# Redesigning a minibinder against a STAS domain-containing protein

The target was a STAS domain-containing protein from Sphingomonadaceae.

Target sequence: MMRKIVLPARCDRAAAEALLPEFQAALGAGPLSVDASETRQIGQAMLQLLLSARRTGDGATITPSPALLDAARLTGLENALFEGNTV

Starting binder sequence: MSEFKNFKDLFVEVLKLLFREGSEMEKEMLDIVKSSGLSSEEAEEVLEKMKEKYTKNLEEKLKGTPNPEDWLEIAIASIDFTVSLVKKYIKRR

Here is the predicted structure of the unmutated complex.
């Protein structure tokens, strides 16, 4: 069963904390799809959550937005966030 | 340590730690660069020293986890992100 989590436009710490139970529930429940296509702002907390989801459980496929791609390029995290994606 | 035997609980507990430490780090970095009167070069030097401080702090706090190196890599990536954002703020002022 595929689980999908949709990220909001503003992914600050409060958003990451609010989504944490959903990411926790997805652990071990099969492949996770994270739809960040509408994200316009992203902070360090959400980046930590996405990296953690990629490295744990059954992995995660992240659909980026321009803002997420810019953050990944700024920090050199493009491979960590997107390598092995089926995009 | 027994609370970390459940991987789902470990995931939540470590991320809450990282969120809290990252938020405190970001605030401290921004406060220093906004209020200190440092030159751009001085502010960047302070930010690099603060990155070293927070990395050591997080390394110590993660020692009790089963895979501290994996969590530390995630923490370092977020520290690098925060430093990069603050450096962009410095260049705009």
């Amino acid at each position: 069963m595929m689980r999908k989590i949709v990220l909001p436009a503003r992914c600050d710490r409060a958003a990451a904390e609010a989504l944490l139970p959903e990411f926790q529930a997805a652990l071990g429940a099969g492949p996770l799809s994270v739809d960040a296509s509408e994200t316009r702002q992203i902070g360090q907390a959400m980046l930590q959550l996405l990296l953690s989801a990629r490295r744990t459980g059954d992995g995660a496929t992240i659909t980026p937005s321009p803002a997420l791609l810019d953050a990944a390029r700024l920090t050199g995290l493009e491979n960590a966030l997107f390598e092995g994606n089926t995009v | 340590m027994s609370e970390f035997k459940n991987f789902k609980d470990l995931f939540v507990e470590v991320l809450k730690l990282l969120f809290r430490e990252g938020s405190e780090m970001e605030k401290e970095m921004l406060d220093i660069v906004k209020s200190s009167g440092l030159s751009s070069e001085e502010a960047e030097e302070v930010l690099e020293k603060m990155k070293e401080k927070y990395t050591k702090n997080l390394e110590e706090k993660l020692k009790g986890t089963p895979n501290p190196e994996d969590w530390l890599e995630i923490a370092i990536a977020s520290i690098d992100f925060t430093v990069s954002l603050v450096k962009k703020y410095i260049k705009r002022r």

All structures and binding effects described here were computed, and none was measured.

## Round 1: S84W

Ser84, in the binder's third helix, rested against target Leu74. Changing it to tryptophan was predicted to weaken binding. Trp84 still touched Leu74, but binder Leu85 no longer did, while binder Phe81 reached target Ile42. The bulky ring may have displaced a useful neighbour.

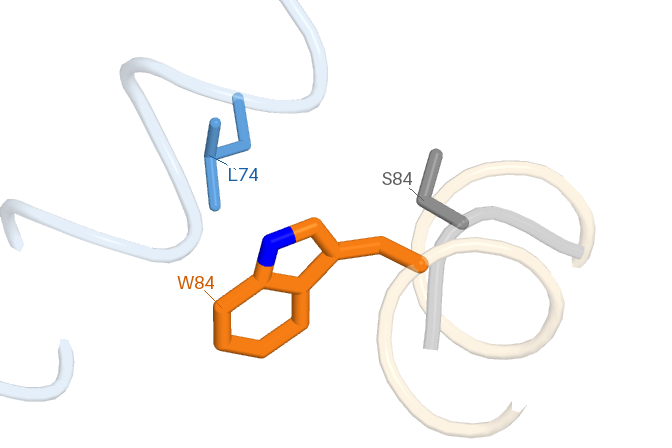
S84W beside target Leu74, with the old side chain in gray, the new one in orange and target residues in blue. Throughout, dashed lines are the polar contacts of just the one model drawn; the text follows the consensus of the predictions, so the two can differ.

## Round 2: K8Y

Lys8, in the binder's first helix, lay against target Gln24 and Leu27 and hydrogen-bonded to both. With tyrosine there, the design was far less likely to bind, by the model. It could not be placed reliably on the target, so the cause is uncertain, though a rigid ring may not fit where flexible lysine did.

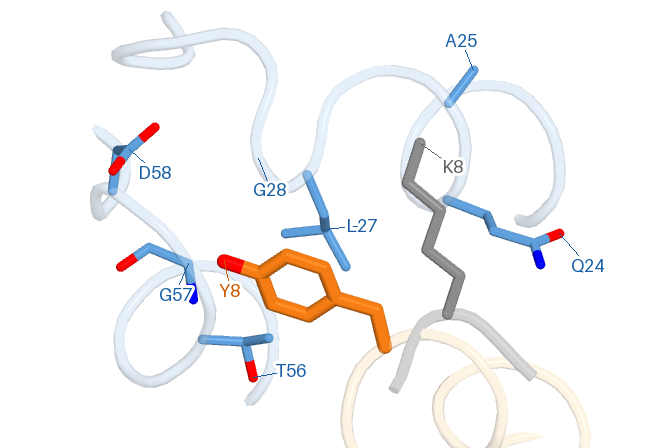
K8Y among target residues including Gln24, Leu27 and Thr56.

## Round 3: R20K

Binder Arg20, in the first helix, only grazed target Arg13. Lysine left predicted binding about the same, and the starting design remained the current lead. Lys20 kept both the positive charge and the marginal contact, which probably explains the indifference.

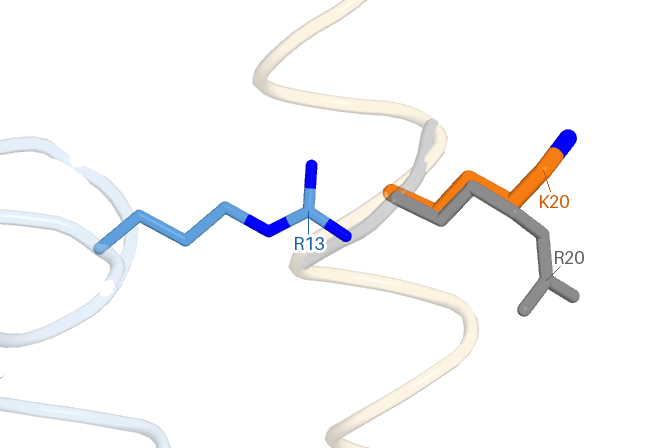
R20K near target Arg13.

## Round 4: V12A+S78T

Val12, in the binder's first helix, touched target Leu20 and Gln24, while Ser78, in its third, hydrogen-bonded to target Gln44 and Gln48. The pair of changes was predicted to strengthen binding, and this design became the current lead.

Ala12 touched only Gln24. Thr78 kept the bond to Gln48 and added contact with target Leu47, while Gln44 now bonded to binder Gly22 and Glu26. Threonine's extra methyl group may add nonpolar contact without sacrificing the hydroxyl, but neither change was tested alone.

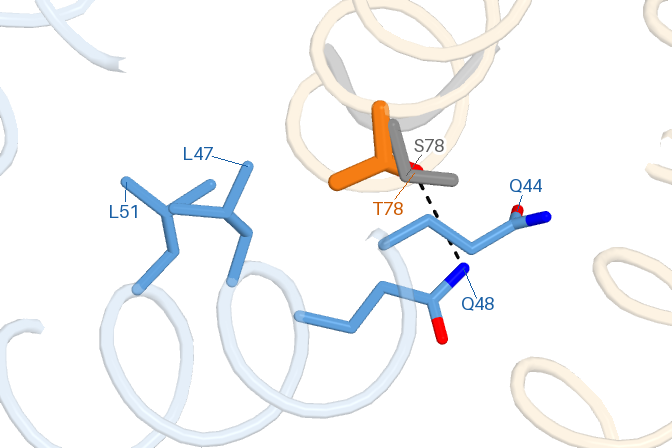
S78T with target Gln44, Leu47, Gln48 and Leu51.

## Round 5: R20Q+F81M

Binder Arg20 brushed target Arg13, and Phe81, in the binder's third helix, sat against target Gly43, Gln44, Leu47, Ala71 and Thr75. The combination was predicted to be harmful and was dropped. Gln20 gained a hydrogen bond to Arg13, but Met81 lost Gly43 and Ala71. A slender chain may cover this patch less well than a flat ring.

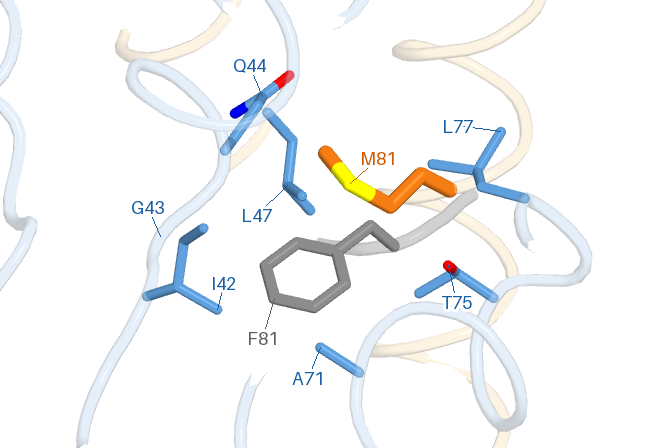
F81M among target residues including Gly43, Leu47, Ala71 and Thr75.

## Round 6: E73I+D80K

In the binder's third helix, Glu73 formed a salt bridge with target Arg55, and Asp80 had no consistent target partner. Predicted binding weakened with these changes. Ile73 leaned on Arg55 without pairing with its charge, and Lys80 scarcely reached target Thr75. Removing two negative charges and adding a positive one probably suited this arginine-bearing surface poorly.

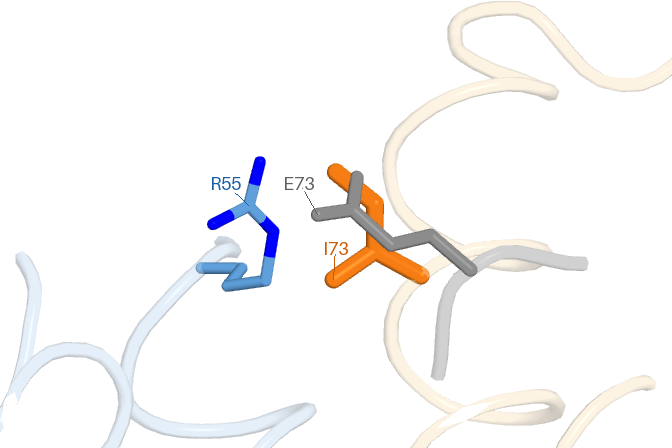
E73I next to target Arg55.

## Round 7: L18G+T82H

Leu18, in the binder's first helix, bonded through its backbone to target Gln48, and Thr82, in its third, hydrogen-bonded to target Gln44. The model found this variant much less likely to bind than the current lead. No dependable complex emerged. Glycine could have loosened the helix, or histidine could have crowded Gln44.

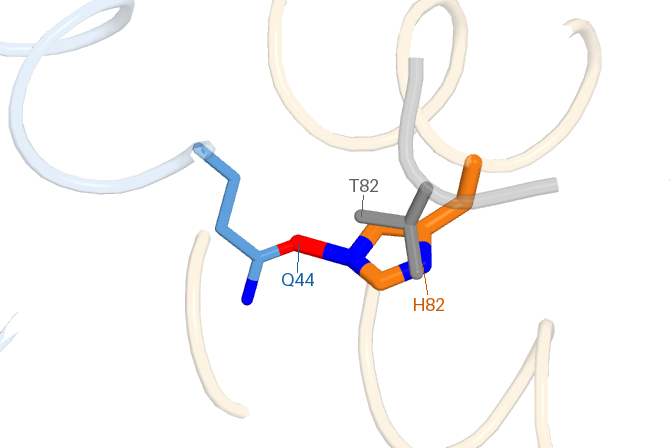
T82H beside target Gln44.

## Round 8: D70V

Asp70, in the binder's third helix, held target Arg55 through a salt bridge and a backbone hydrogen bond. Valine was predicted to be helpful and was carried forward.

Val70 lay against Arg55, and binder Trp71 gained a contact with target Thr56 as binder Phe11 lost one. Arginine has a nonpolar stem as well as a charged tip. With binder Glu73 available to pair with the charge, a hydrophobic neighbour may have been worth more than a second acid.

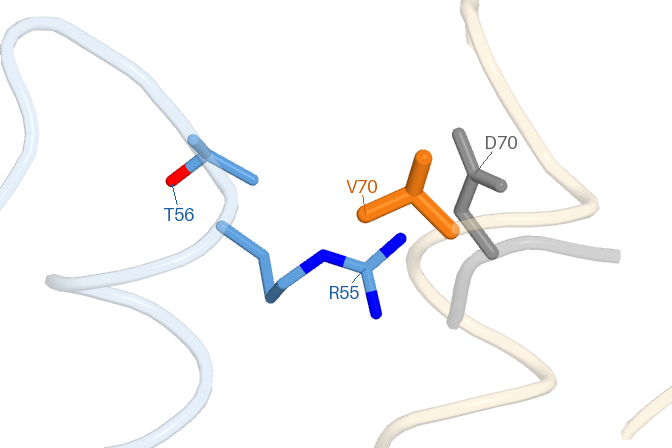
D70V with target Arg55 and Thr56.

## Round 9: K16V+F81Y

Binder Lys16, in the first helix, touched target Leu20, while binder Phe81 covered target Gly43, Gln44, Leu47 and Thr75. Together the changes were predicted to weaken binding.

Val16 hardly reached Leu20. Tyr81 kept the ring's contacts, added target Ala71 and Leu74, and hydrogen-bonded to the backbone of target Ile42. Poorer coverage of Leu20, or the cost of taking a hydroxyl out of water, may have outweighed those gains.

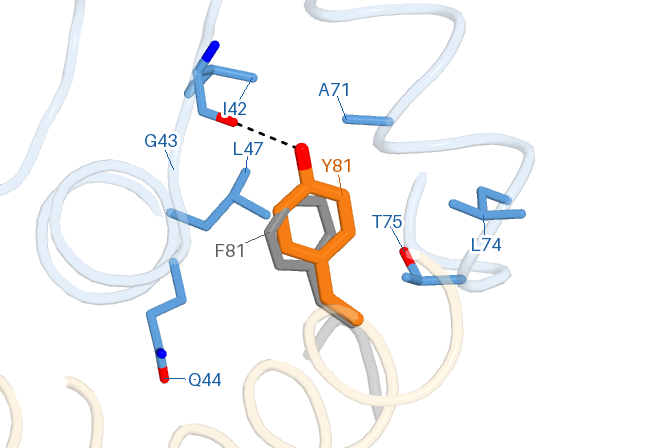
F81Y among target residues including Ile42, Ala71 and Leu74.

## Round 10: F11M+F81Y

Phe11, in the binder's first helix, nestled among target Leu20, Phe23, Leu27, Leu49, Ser52 and Ala53. Binder Phe81 occupied its patch around target Leu47. By the model, the resulting design was less likely to bind. Met11 touched only target Gln24, and Tyr81 again bonded to target Ile42. Vacating the hydrophobic pocket was a plausible cost, although tyrosine may have contributed.

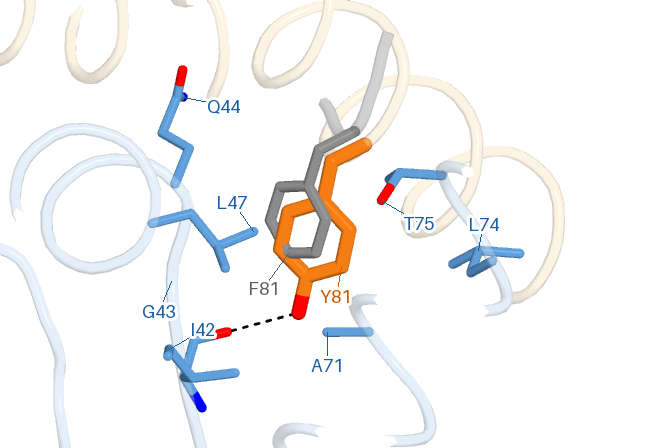
F81Y with target residues including Ile42, Gln44 and Leu47.

## Round 11: F19Y+G22Q

In the binder's first helix, Phe19 contacted target Ala16, Glu17, Leu20, Ala45 and Gln48, and the backbone of binder Gly22 bonded to target Gln44. These changes were predicted to be very harmful. The model settled on no trustworthy arrangement, leaving no contacts to interpret. Both replacements added bulk, perhaps where the helix ran too close to the target to allow it.

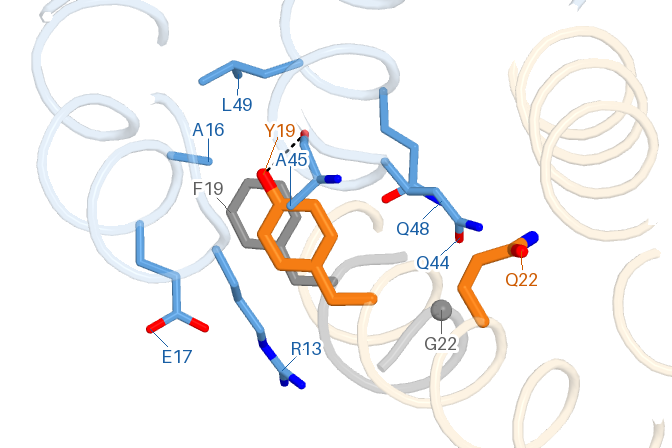
F19Y+G22Q among target residues including Ala16, Glu17, Gln44 and Ala45.

## Round 12: F4R+F81R

Phe4, in a binder loop, touched target Gly28, and binder Phe81 lay over target Gly43, Gln44, Leu47 and Thr75. Two arginines here were predicted to weaken binding. Arg4 found no lasting partner, while Arg81 bonded to the backbone of target Ile42 but lost Gln44. Charge may be unwelcome on this largely nonpolar patch, though the lost loop contact could also matter.

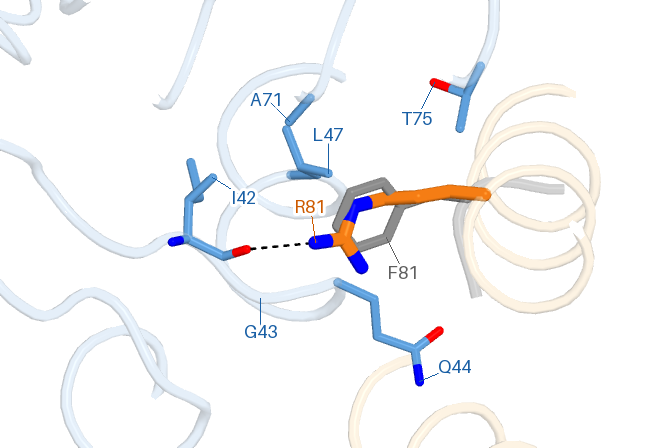
F81R near target residues including Ile42, Leu47 and Thr75.

## Round 13: F7Y+L18V

In the first helix, binder Phe7 rested on target Leu27, Thr56 and Gly57, and binder Leu18 touched and hydrogen-bonded to target Gln48. Binding became far less likely, by the model. The binder's placement was too uncertain to show why. Valine favors helices less than leucine does, and tyrosine's hydroxyl may have fitted poorly.

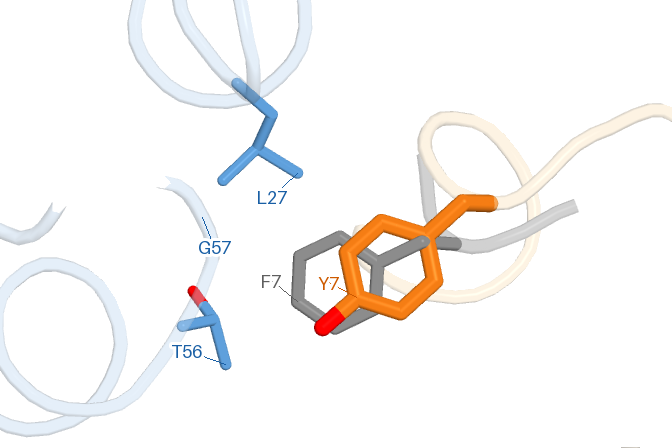
F7Y with target Leu27, Thr56 and Gly57.

## Round 14: F4I+F81Y

Binder Phe4 met target Gly28, and binder Phe81 covered the patch around target Leu47 and Thr75. This pairing was predicted to be harmful. Ile4 made no persistent contact, and Tyr81 repeated its bond to target Ile42. Each of the Tyr81 designs had fallen behind the current lead, which casts suspicion on tyrosine, although each carried a second change.

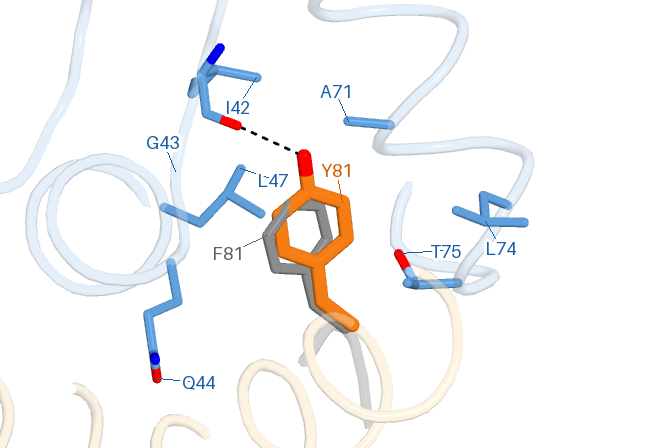
F81Y beside target residues including Ile42, Leu47 and Thr75.

## Round 15: R20E+T82S

Binder Arg20 skimmed target Arg13, and binder Thr82 hydrogen-bonded to target Gln44. Predicted binding strengthened, and both changes entered the current lead.

Glu20 had no regular target contact, and Ser82 only grazed Gln44. Binder Phe19 gained a backbone hydrogen bond to Arg13 but stopped resting on target Gln48. These contacts do not readily explain the gain. Replacing a positive charge with a negative one near Arg13 may have eased repulsion, but the serine's share is unknown.

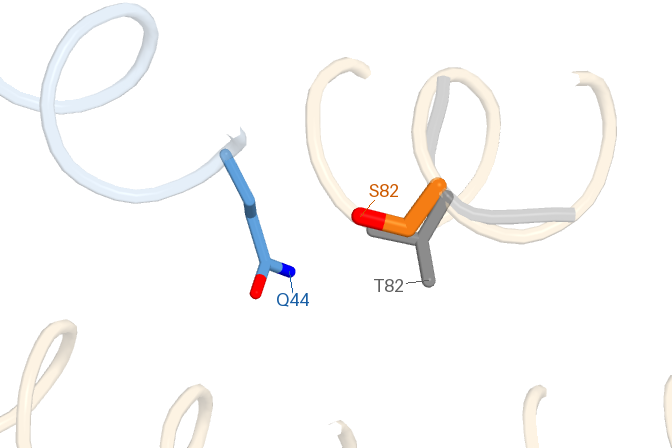
T82S next to target Gln44.

## Round 16: Y89K

Tyr89, late in the binder's third helix, had no sustained contact with the target. Lysine there was predicted to weaken binding greatly. Lys89 made none either, though contacts shifted along the first helix, where binder Phe7 lost target Gly57 and binder Phe19 lost target Leu20. The interface offers no direct explanation; the tyrosine may support the binder's own fold.

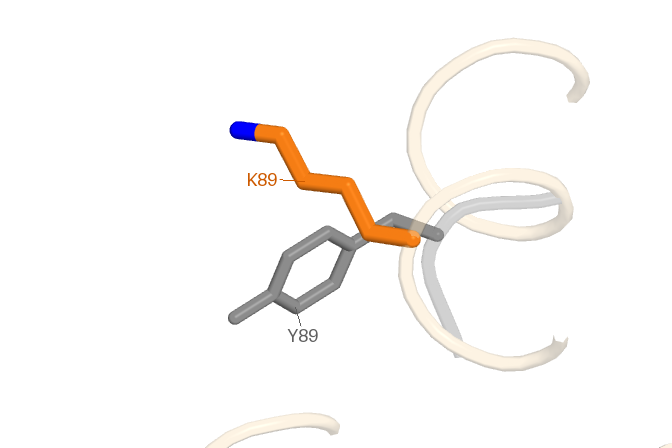
Y89K, with no target residue close enough to be drawn.

## Round 17: I32V+W71F

Ile32, in the binder's first helix, had no stable target contact, while Trp71, in its third, lay against target Thr56. The model rated the smaller pair less likely to bind. Val32 likewise lacked a partner, and Phe71 merely brushed target Ser52 and Thr56. The smaller ring may have fallen short, or valine may have loosened the binder's interior.

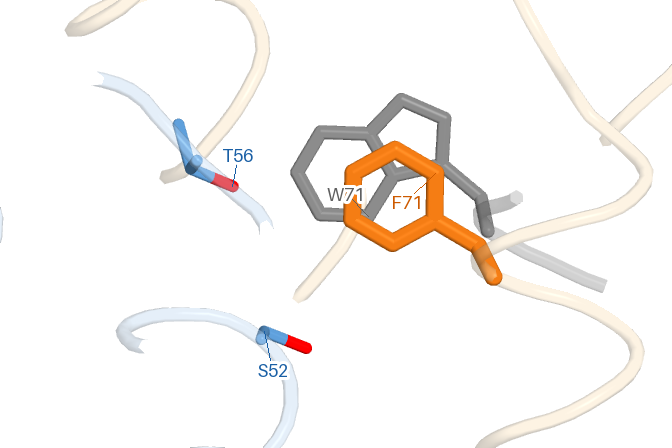
W71F with target Ser52 and Thr56.

## Round 18: F7E

Binder Phe7 sat against target Leu27, Thr56 and Gly57. Glutamate was predicted to be harmful, leaving the current lead in place. Glu7 still touched Leu27 and hydrogen-bonded to the backbone of Gly57, but lost Thr56. That polar bond apparently did not repay the loss of the ring's broad nonpolar surface.

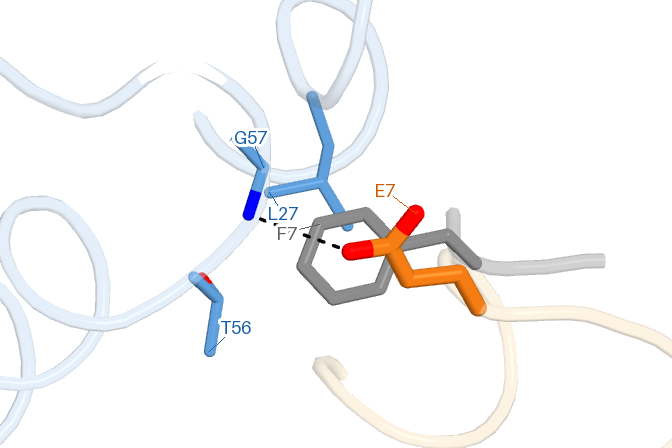
F7E beside target Leu27, Thr56 and Gly57.

## The final design

The best design came from round 15 and carried V12A+R20E+D70V+S78T+T82S. By the model, it was far more likely to bind than the starting design, and its interface was predicted with confidence.

Final binder sequence: MSEFKNFKDLFAEVLKLLFEEGSEMEKEMLDIVKSSGLSSEEAEEVLEKMKEKYTKNLEEKLKGTPNPEVWLEIAIATIDFSVSLVKKYIKRR

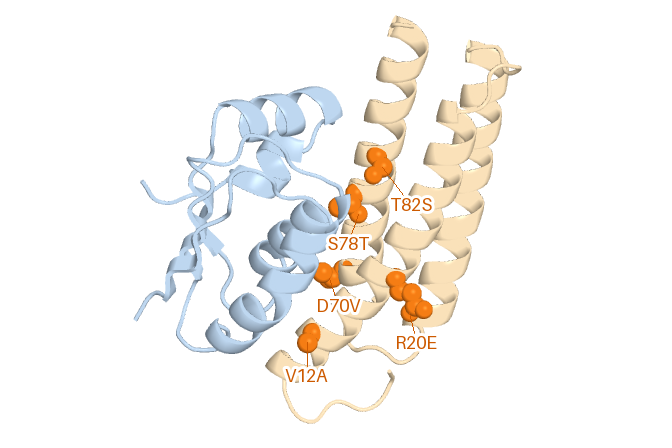
The whole final complex, with the target in pale blue, the binder in pale orange and side chains that differ from the start as orange spheres.

## What this target wants from a binder

The predictions favor large hydrophobic side chains along the binder's first helix. Binder Phe7, Phe11, Leu15 and Phe19 together covered a surface built around target Leu20, Leu27 and Leu49.

On the binder's third helix, they favor phenylalanine at 81, over target Leu47 and Thr75, and a mixed setting for target Arg55, with binder Glu73 supplying charge and Val70 and Ile74 nonpolar contact. Binder Trp71 against target Thr56, and binder Thr78 bonded to target Gln48, also appear worth keeping. Small residues at binder positions 12 and 82 and an acid at 20 belonged to favorable pairs, as did Thr78, so only D70V earned individual credit.

The predictions argue against replacing the interface phenylalanines, even for a new hydrogen bond, against large rings at binder positions 8 and 84, and against swapping binder Tyr89 for lysine. More tentatively, because the changes came in pairs, they disfavor added bulk at binder positions 22 and 82 and a shorter side chain at 18.